This site on a DUF535 family protein from Gammaproteobacteria posed a problem of mixed chemistry: a binder had to cover a largely helical patch of aromatic and aliphatic side chains while accommodating the arginines and glutamates around it. All structures were computed, and each change in binding reflects a model's assessment of the interface rather than a measurement.

Target: MRNFRYRFFLRTLFVYPDATFRYLRALCELENLEQLLEASPVLPAKLHRPYLYRSNTVRQRAQAVLEHYQFVRTQPEPVRRYLQVYRETPLVTTEGRGGEQISVTCTPCGFDREGELMLVLYCDGTPVIRISFSFIRWRGNFTLFIGGLQGPREDGADIIRHATRVCHGLFPRRVLCEAVAALAEVCQLYTITAVSEEQHVLRHDP

Starting 79-residue minibinder: MSKEEMMKRYYILLYFLKKFMKKNGASKEQIEFVIKLIAKMMLKVSGIDVEEFIKFIRDNYDNDNDDDYKELIKILLKD

The predicted pose of the binder on its target:
């Protein structure tokens, strides 16, 4: 099966060669480059499609990717260790209403256009909901920018219903959003930003 | 950053970029063109000679059991 990411990378390289080369050189300055590229092989090819929000430029995409890693590097321990992950890593584990194991993990984001990190809520080992995000400057200040929210694929209604019961009636989305808010607070961020309805509508307008 | 560390990071980037392209169905000719283009530009801007870079890779990353390593070296040796 052909992968459109490679084709779009090639086009971006020829249309925006200077921006692409600067981005690739900047990637080479990141910490733990080998582990990072092994975990996120798409990184060299991230400029070819809109990233985090619609209607951004190649320069804005490059800045958004690089700002995230620069922000994480500046965080003190142990916060930095929780954010510099190269594989899925537990953040917290607790018990649900019936003694079920509930966990939140942090992992390199599995959705290329939605950010660099992803929190995943698990109920007894079953992934229930995922929130993808990055740390970027937004109107001059760093924010936790939520790029996406993903539920279960099939049989999702049953998974969500069970997880809600396990979480004492709280919707899994709300539980994971509270974890995201706690993460932002630990990083001393005053805002959490997400795609607006207007940006969503513009994404569908040609 | 030292020249040696810079060459290490460039090798790592090129190695994984090549693996990504190969995994995603790029042709041999497409891989050769893209990897050579990126390598030449990065080395030129950094003042690193291609032959110096190839020697560095051979001295530090030679692995006869790694097909992606062997393929990358062959690409960089072509004009």
């Amino acid at each position: 099966m052909r992968n459109f990411r490679y084709r779009f990378f090639l086009r971006t390289l020829f249309v925006y060669p200077d921006a692409t080369f600067r981005y690739l050189r900047a990637l080479c300055e990141l910490e733990n480059l080998e582990q990072l590229l092994e975990a996120s092989p798409v990184l060299p090819a991230k400029l070819h499609r809109p990233y985090l929000y619609r209607s951004n430029t190649v320069r804005q995409r490059a800045q958004a990717v690089l700002e995230h890693y620069q922000f994480v590097r500046t965080q003190p321990e142990p916060v930095r260790r929780y954010l510099q992950v190269y594989r899925e890593t537990p953040l917290v584990t607790t018990e649900g209403r019936g003694g079920e194991q509930i966990s939140v993990t942090c992992t390199p984001c599995g959705f290329d256009r939605e950010g660099e990190l992803m929190l995943v809520l698990y109920c007894d080992g079953t992934p229930v909901i995922r929130i993808s995000f990055s740390f970027i400057r937004w109107r001059g200040n760093f924010t936790l920018f939520i790029g996406g929210l993903q539920g279960p694929r099939e049989d999702g209604a049953d998974i969500i219903r069970h997880a809600t019961r396990v979480c004492h009636g709280l919707f899994p989305r709300r539980v994971l959003c509270e974890a995201v808010a706690a993460l932002a607070e630990v990083c001393q961020l005053y805002t959490i930003t997400a795609v607006s309805e207007e940006q969503h509508v513009l994404r569908h307008d040609p | 950053m030292s020249k040696e560390e810079m060459m290490k990071r460039y090798y790592i980037l090129l190695y994984f970029l090549k693996k990504f392209m190969k995994k995603n169905g790029a042709s041999k000719e497409q891989i050769e063109f893209v990897i050579k283009l990126i390598a030449k530009m990065m080395l030129k801007v950094s003042g690193i000679d291609v032959e110096e870079f190839i020697k560095f890779i051979r001295d530090n990353y030679d692995n006869d059991n790694d097909d992606d390593y062997k393929e990358l070296i062959k690409i960089l040796l072509k004009d």

## Round 1: F20D

F20, in the binder's first helix, rested against target V42 and A45. Taken alone, the F20D variant was predicted to bind far less tightly than the starting design. It had no reliable pose, probably because a short, charged side chain suited this nonpolar spot poorly.

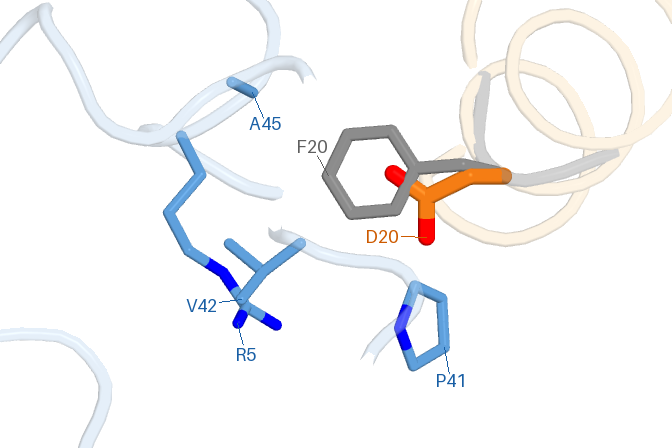
F20D laid onto the earlier design's pose near target R5, P41, V42 and A45, with the old side chain gray, the new one orange and target residues blue. Only one of the repeated predictions is pictured each time, with dashes for its possible hydrogen bonds; the text follows the consensus of the predictions, so the two can differ.

## Round 2: N65G

Binder N65 sat in a loop with no consistent target contact. With N65G, computed binding was about the same. Glycine made no steady contact either, suggesting that this position contributed little to the interface.

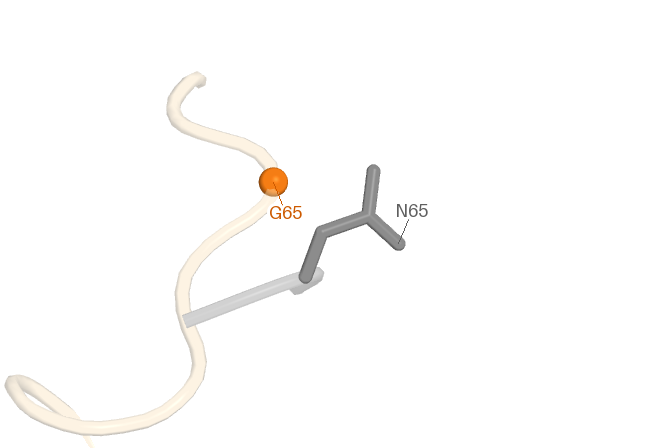
N65G, with no target residue close enough to be drawn.

## Round 3: N24Q

N24, in the binder's first helix, touched and hydrogen-bonded to target N3. In the model, N24Q appeared to leave the binder worse at binding. The complex could not be placed with confidence. Glutamine kept the amide, but its extra methylene may have made it too long for the space.

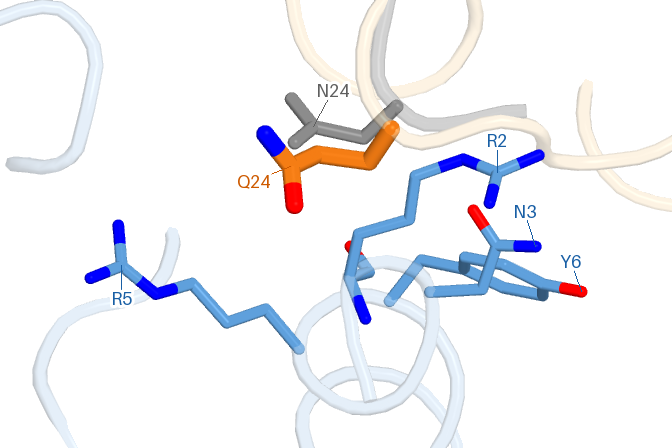
N24Q beside target R2, N3, R5 and Y6.

## Round 4: N24S

N24S put a smaller polar residue in place of the asparagine that bonded to target N3. The predicted hold was neither clearly tighter nor looser. Serine lost N3 and touched target Y6, while contacts with target F21 passed from binder I38 to M42 and V45. The bond to N3 thus seemed dispensable with a small side chain here.

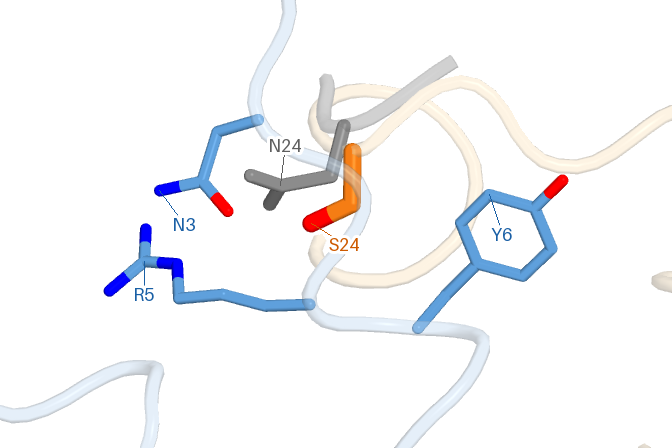
N24S beside target N3, R5 and Y6.

## Round 5: I12V

I12, in the binder's first helix, lay against target L33 and E34. As a variant of the best design so far, I12V was a weaker binder in the prediction. No dependable pose emerged. Valine is one carbon smaller and may have fallen short of target L33.

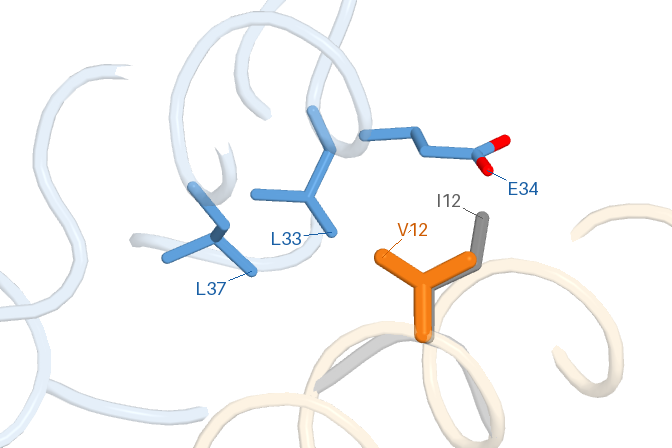
I12V near target L33, E34 and L37.

## Round 6: I38F

I38, in the binder's second helix, packed against target F21 and L24. I38F seemed to hurt modelled binding badly. The model found no convincing placement, possibly because a rigid ring could not fit where the branched isoleucine had.

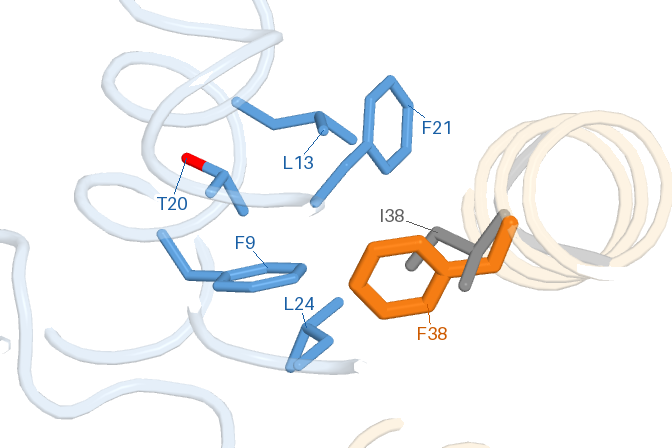
I38F laid onto the earlier design's pose near target F9, L13, T20, F21 and L24.

## Round 7: F20W

F20W enlarged the binder ring that touched target V42 and A45. On its own, the mutation was predicted to make binding far tighter. Tryptophan kept A45, lost V42 and reached target R5, Y6, F9 and P41. The indole apparently bridged the target's N-terminal helix and the loop around P41, covering surface that phenylalanine and aspartate could not. This variant became the best design so far.

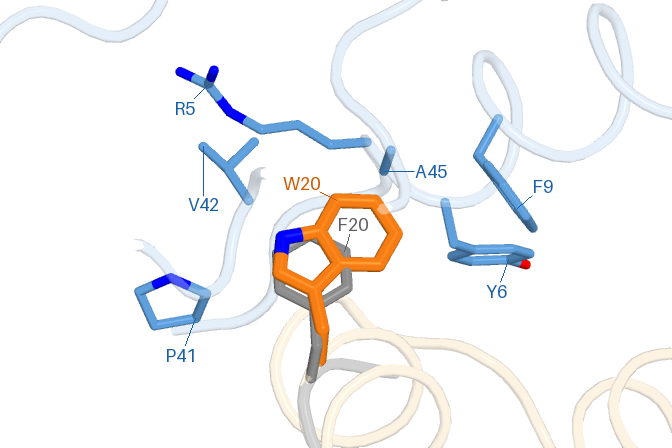
F20W among target R5, Y6, F9, P41, V42 and A45.

## Round 8: N24Y

N24Y replaced the binder's hydrogen-bond partner for target N3 with an aromatic residue. Computed binding decreased relative to the F20W design. Tyrosine touched target N3, R5 and Y6 and hydrogen-bonded to R5, so the contacts alone did not explain the loss. Together with glutamine and serine, it suggested that this position had little tolerance for anything larger than asparagine.

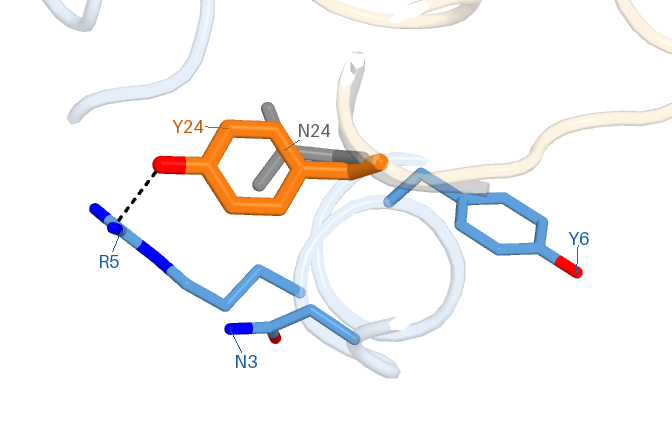
N24Y beside target N3, R5 and Y6.

## Round 9: F16A

F16, in the binder's first helix, now covered target E34, L37 and E38. In the model, F16A appeared to leave binding about level. Alanine kept only L37, and binder R9 lost a hydrogen bond to the target E29 backbone. New contacts of binder L17 with target P44, and binder W20 with target V42, may have compensated. F16 was retained.

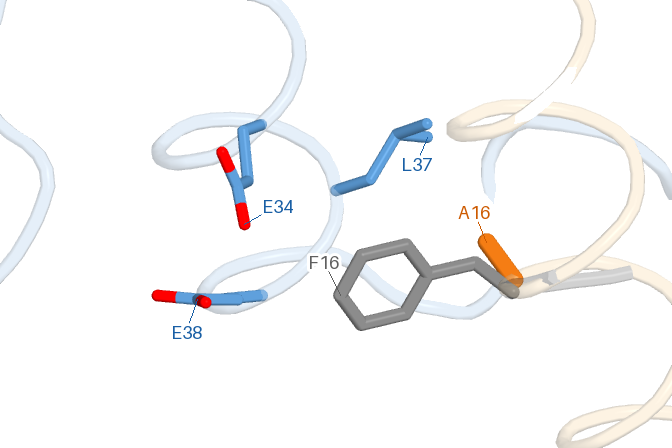
F16A near target E34, L37 and E38.

## Round 10: M1N

M1, at the binder's N-terminus, leaned on target E29. The expected effect of M1N was a looser hold. Asparagine made no lasting contact, perhaps because it lacked the length to lie along the glutamate.

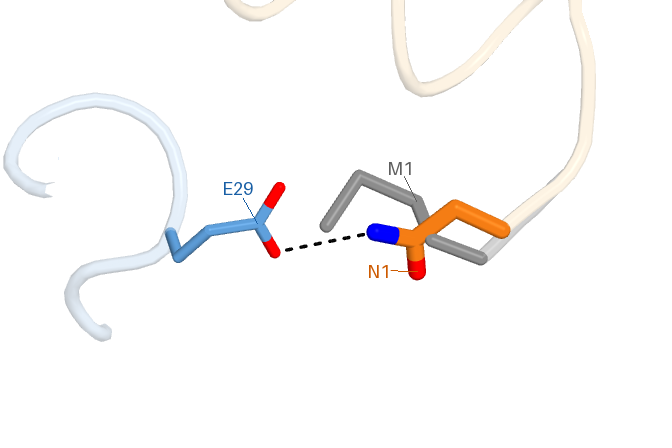
M1N near target E29.

## Round 11: F16Y

F16Y added a hydroxyl to the binder ring lying over target E34, L37 and E38. Compared with the best design so far, this was a stronger predicted binder. Tyrosine touched L37 and E38 but gained no contact that explained the improvement. Since removing the ring had changed little, the benefit plausibly came from placing a polar tip near the glutamates. F16Y was carried forward with F20W.

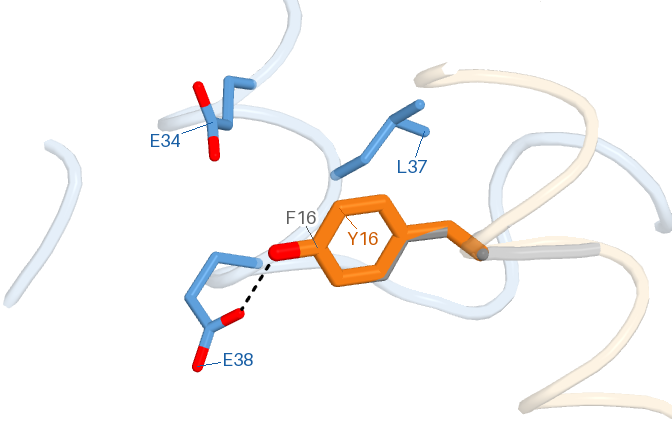
F16Y near target E34, L37 and E38.

## Round 12: A26L

A26, in the loop between the binder's first two helices, touched target Y6. A26L seemed to do heavy damage to modelled binding. Leucine still met Y6, and binder M21 and V34 gained target F9, but binder W20 lost Y6 and binder N24 lost its packing against target N3. The added bulk probably pushed the target's N-terminal helix out of its fit.

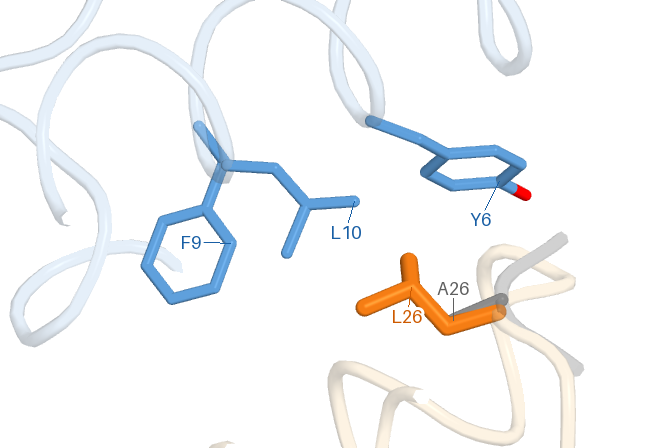
A26L near target Y6, F9 and L10.

## Round 13: I38M

Binder I38 by now touched only target L24. Taken alone, the I38M variant was expected to bind far less tightly than the best design so far. Methionine kept L24 and added target L13; binder V34 gained target F9, while binder F33 lost target F14. With phenylalanine also poorly tolerated, the position appeared to need isoleucine's compact shape as well as its hydrophobicity.

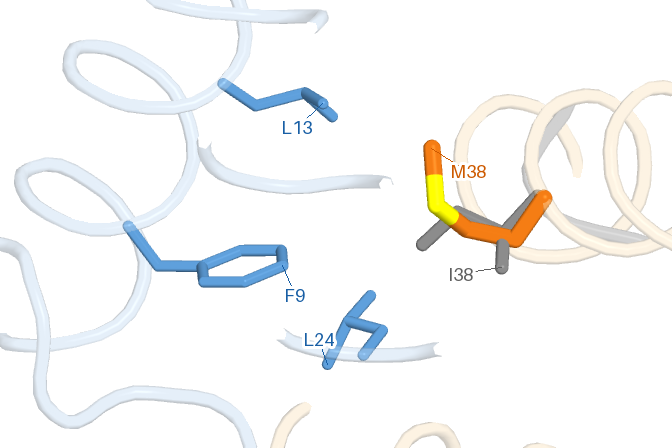
I38M near target F9, L13 and L24.

## Round 14: M41N

M41, in the binder's second helix, rested on target F21. With M41N, computed binding increased. Asparagine kept F21 and hydrogen-bonded to target R25, while binder V34 and L37 picked up target F9 and F21, respectively. A short amide likely suited this boundary between aromatic and charged surface, and may have let the helix settle closer. M41N joined the best design so far.

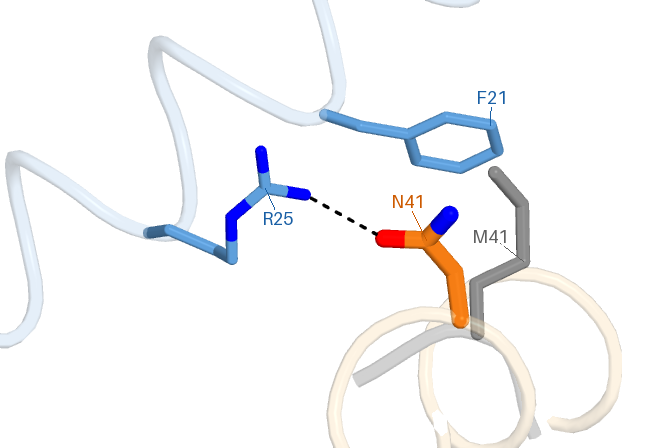
M41N beside target F21 and R25.

## Round 15: R9Q

R9, in the binder's first helix, hydrogen-bonded to the backbone of target C28, E29 and L30 and packed against C28 and L33. In the model, R9Q appeared to leave binding essentially unchanged. Glutamine kept the bonds to C28 and L30 and the packing on C28, although binder M1 lost target E29 and binder V34 lost target F9. Hydrogen bonding to the backbone seemed to matter more than charge. R9 was retained.

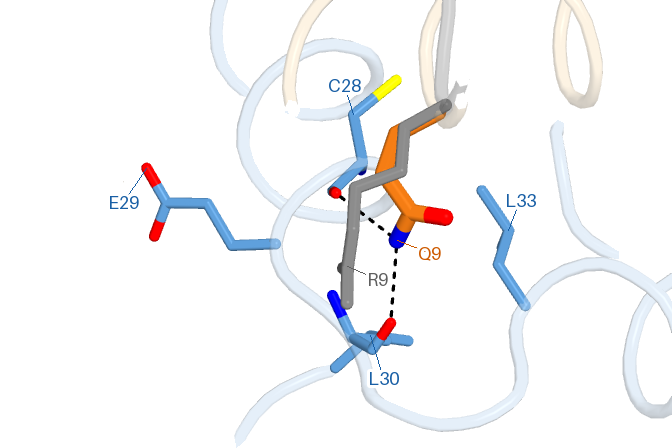
R9Q near target C28, E29, L30 and L33.

## The final design

The best design overall combined F16Y, F20W and M41N and was predicted to bind far better than the start. In its confidently modelled interface, binder Y16 hydrogen-bonded to target E38, consistent with a role for the hydroxyl.

Final sequence: MSKEEMMKRYYILLYYLKKWMKKNGASKEQIEFVIKLIAKNMLKVSGIDVEEFIKFIRDNYDNDNDDDYKELIKILLKD

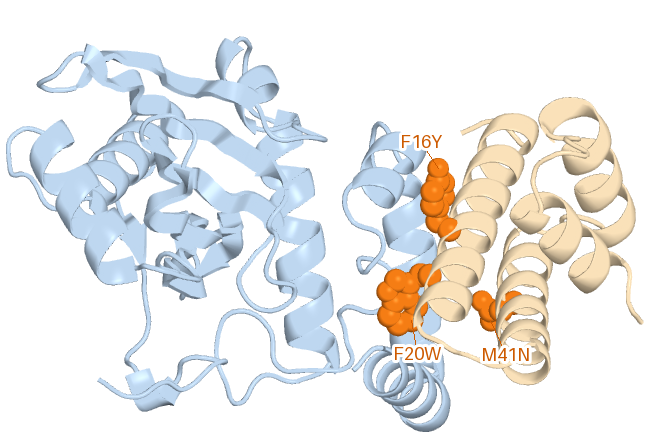
The final complex, with the target pale blue, the binder pale orange and side chains that differ from the start as orange spheres.

## What the predictions favored

The predictions favored a closely fitted hydrophobic center with polar groups at its edges. On the binder, that meant tryptophan at 20 to span target F9 and P41, isoleucine at 12 against target L33, and isoleucine at 38 against target F21 and L24. At the edges, they favored tyrosine at 16 by target E38, asparagine at 41 by target R25, methionine over asparagine at 1, and arginine or glutamine at 9 to bond to the target backbone around C28.

The changes to avoid were aspartate at 20, shortening at 12, phenylalanine or methionine at 38, and extra bulk at 24 or 26, where small residues best suited target N3 and Y6.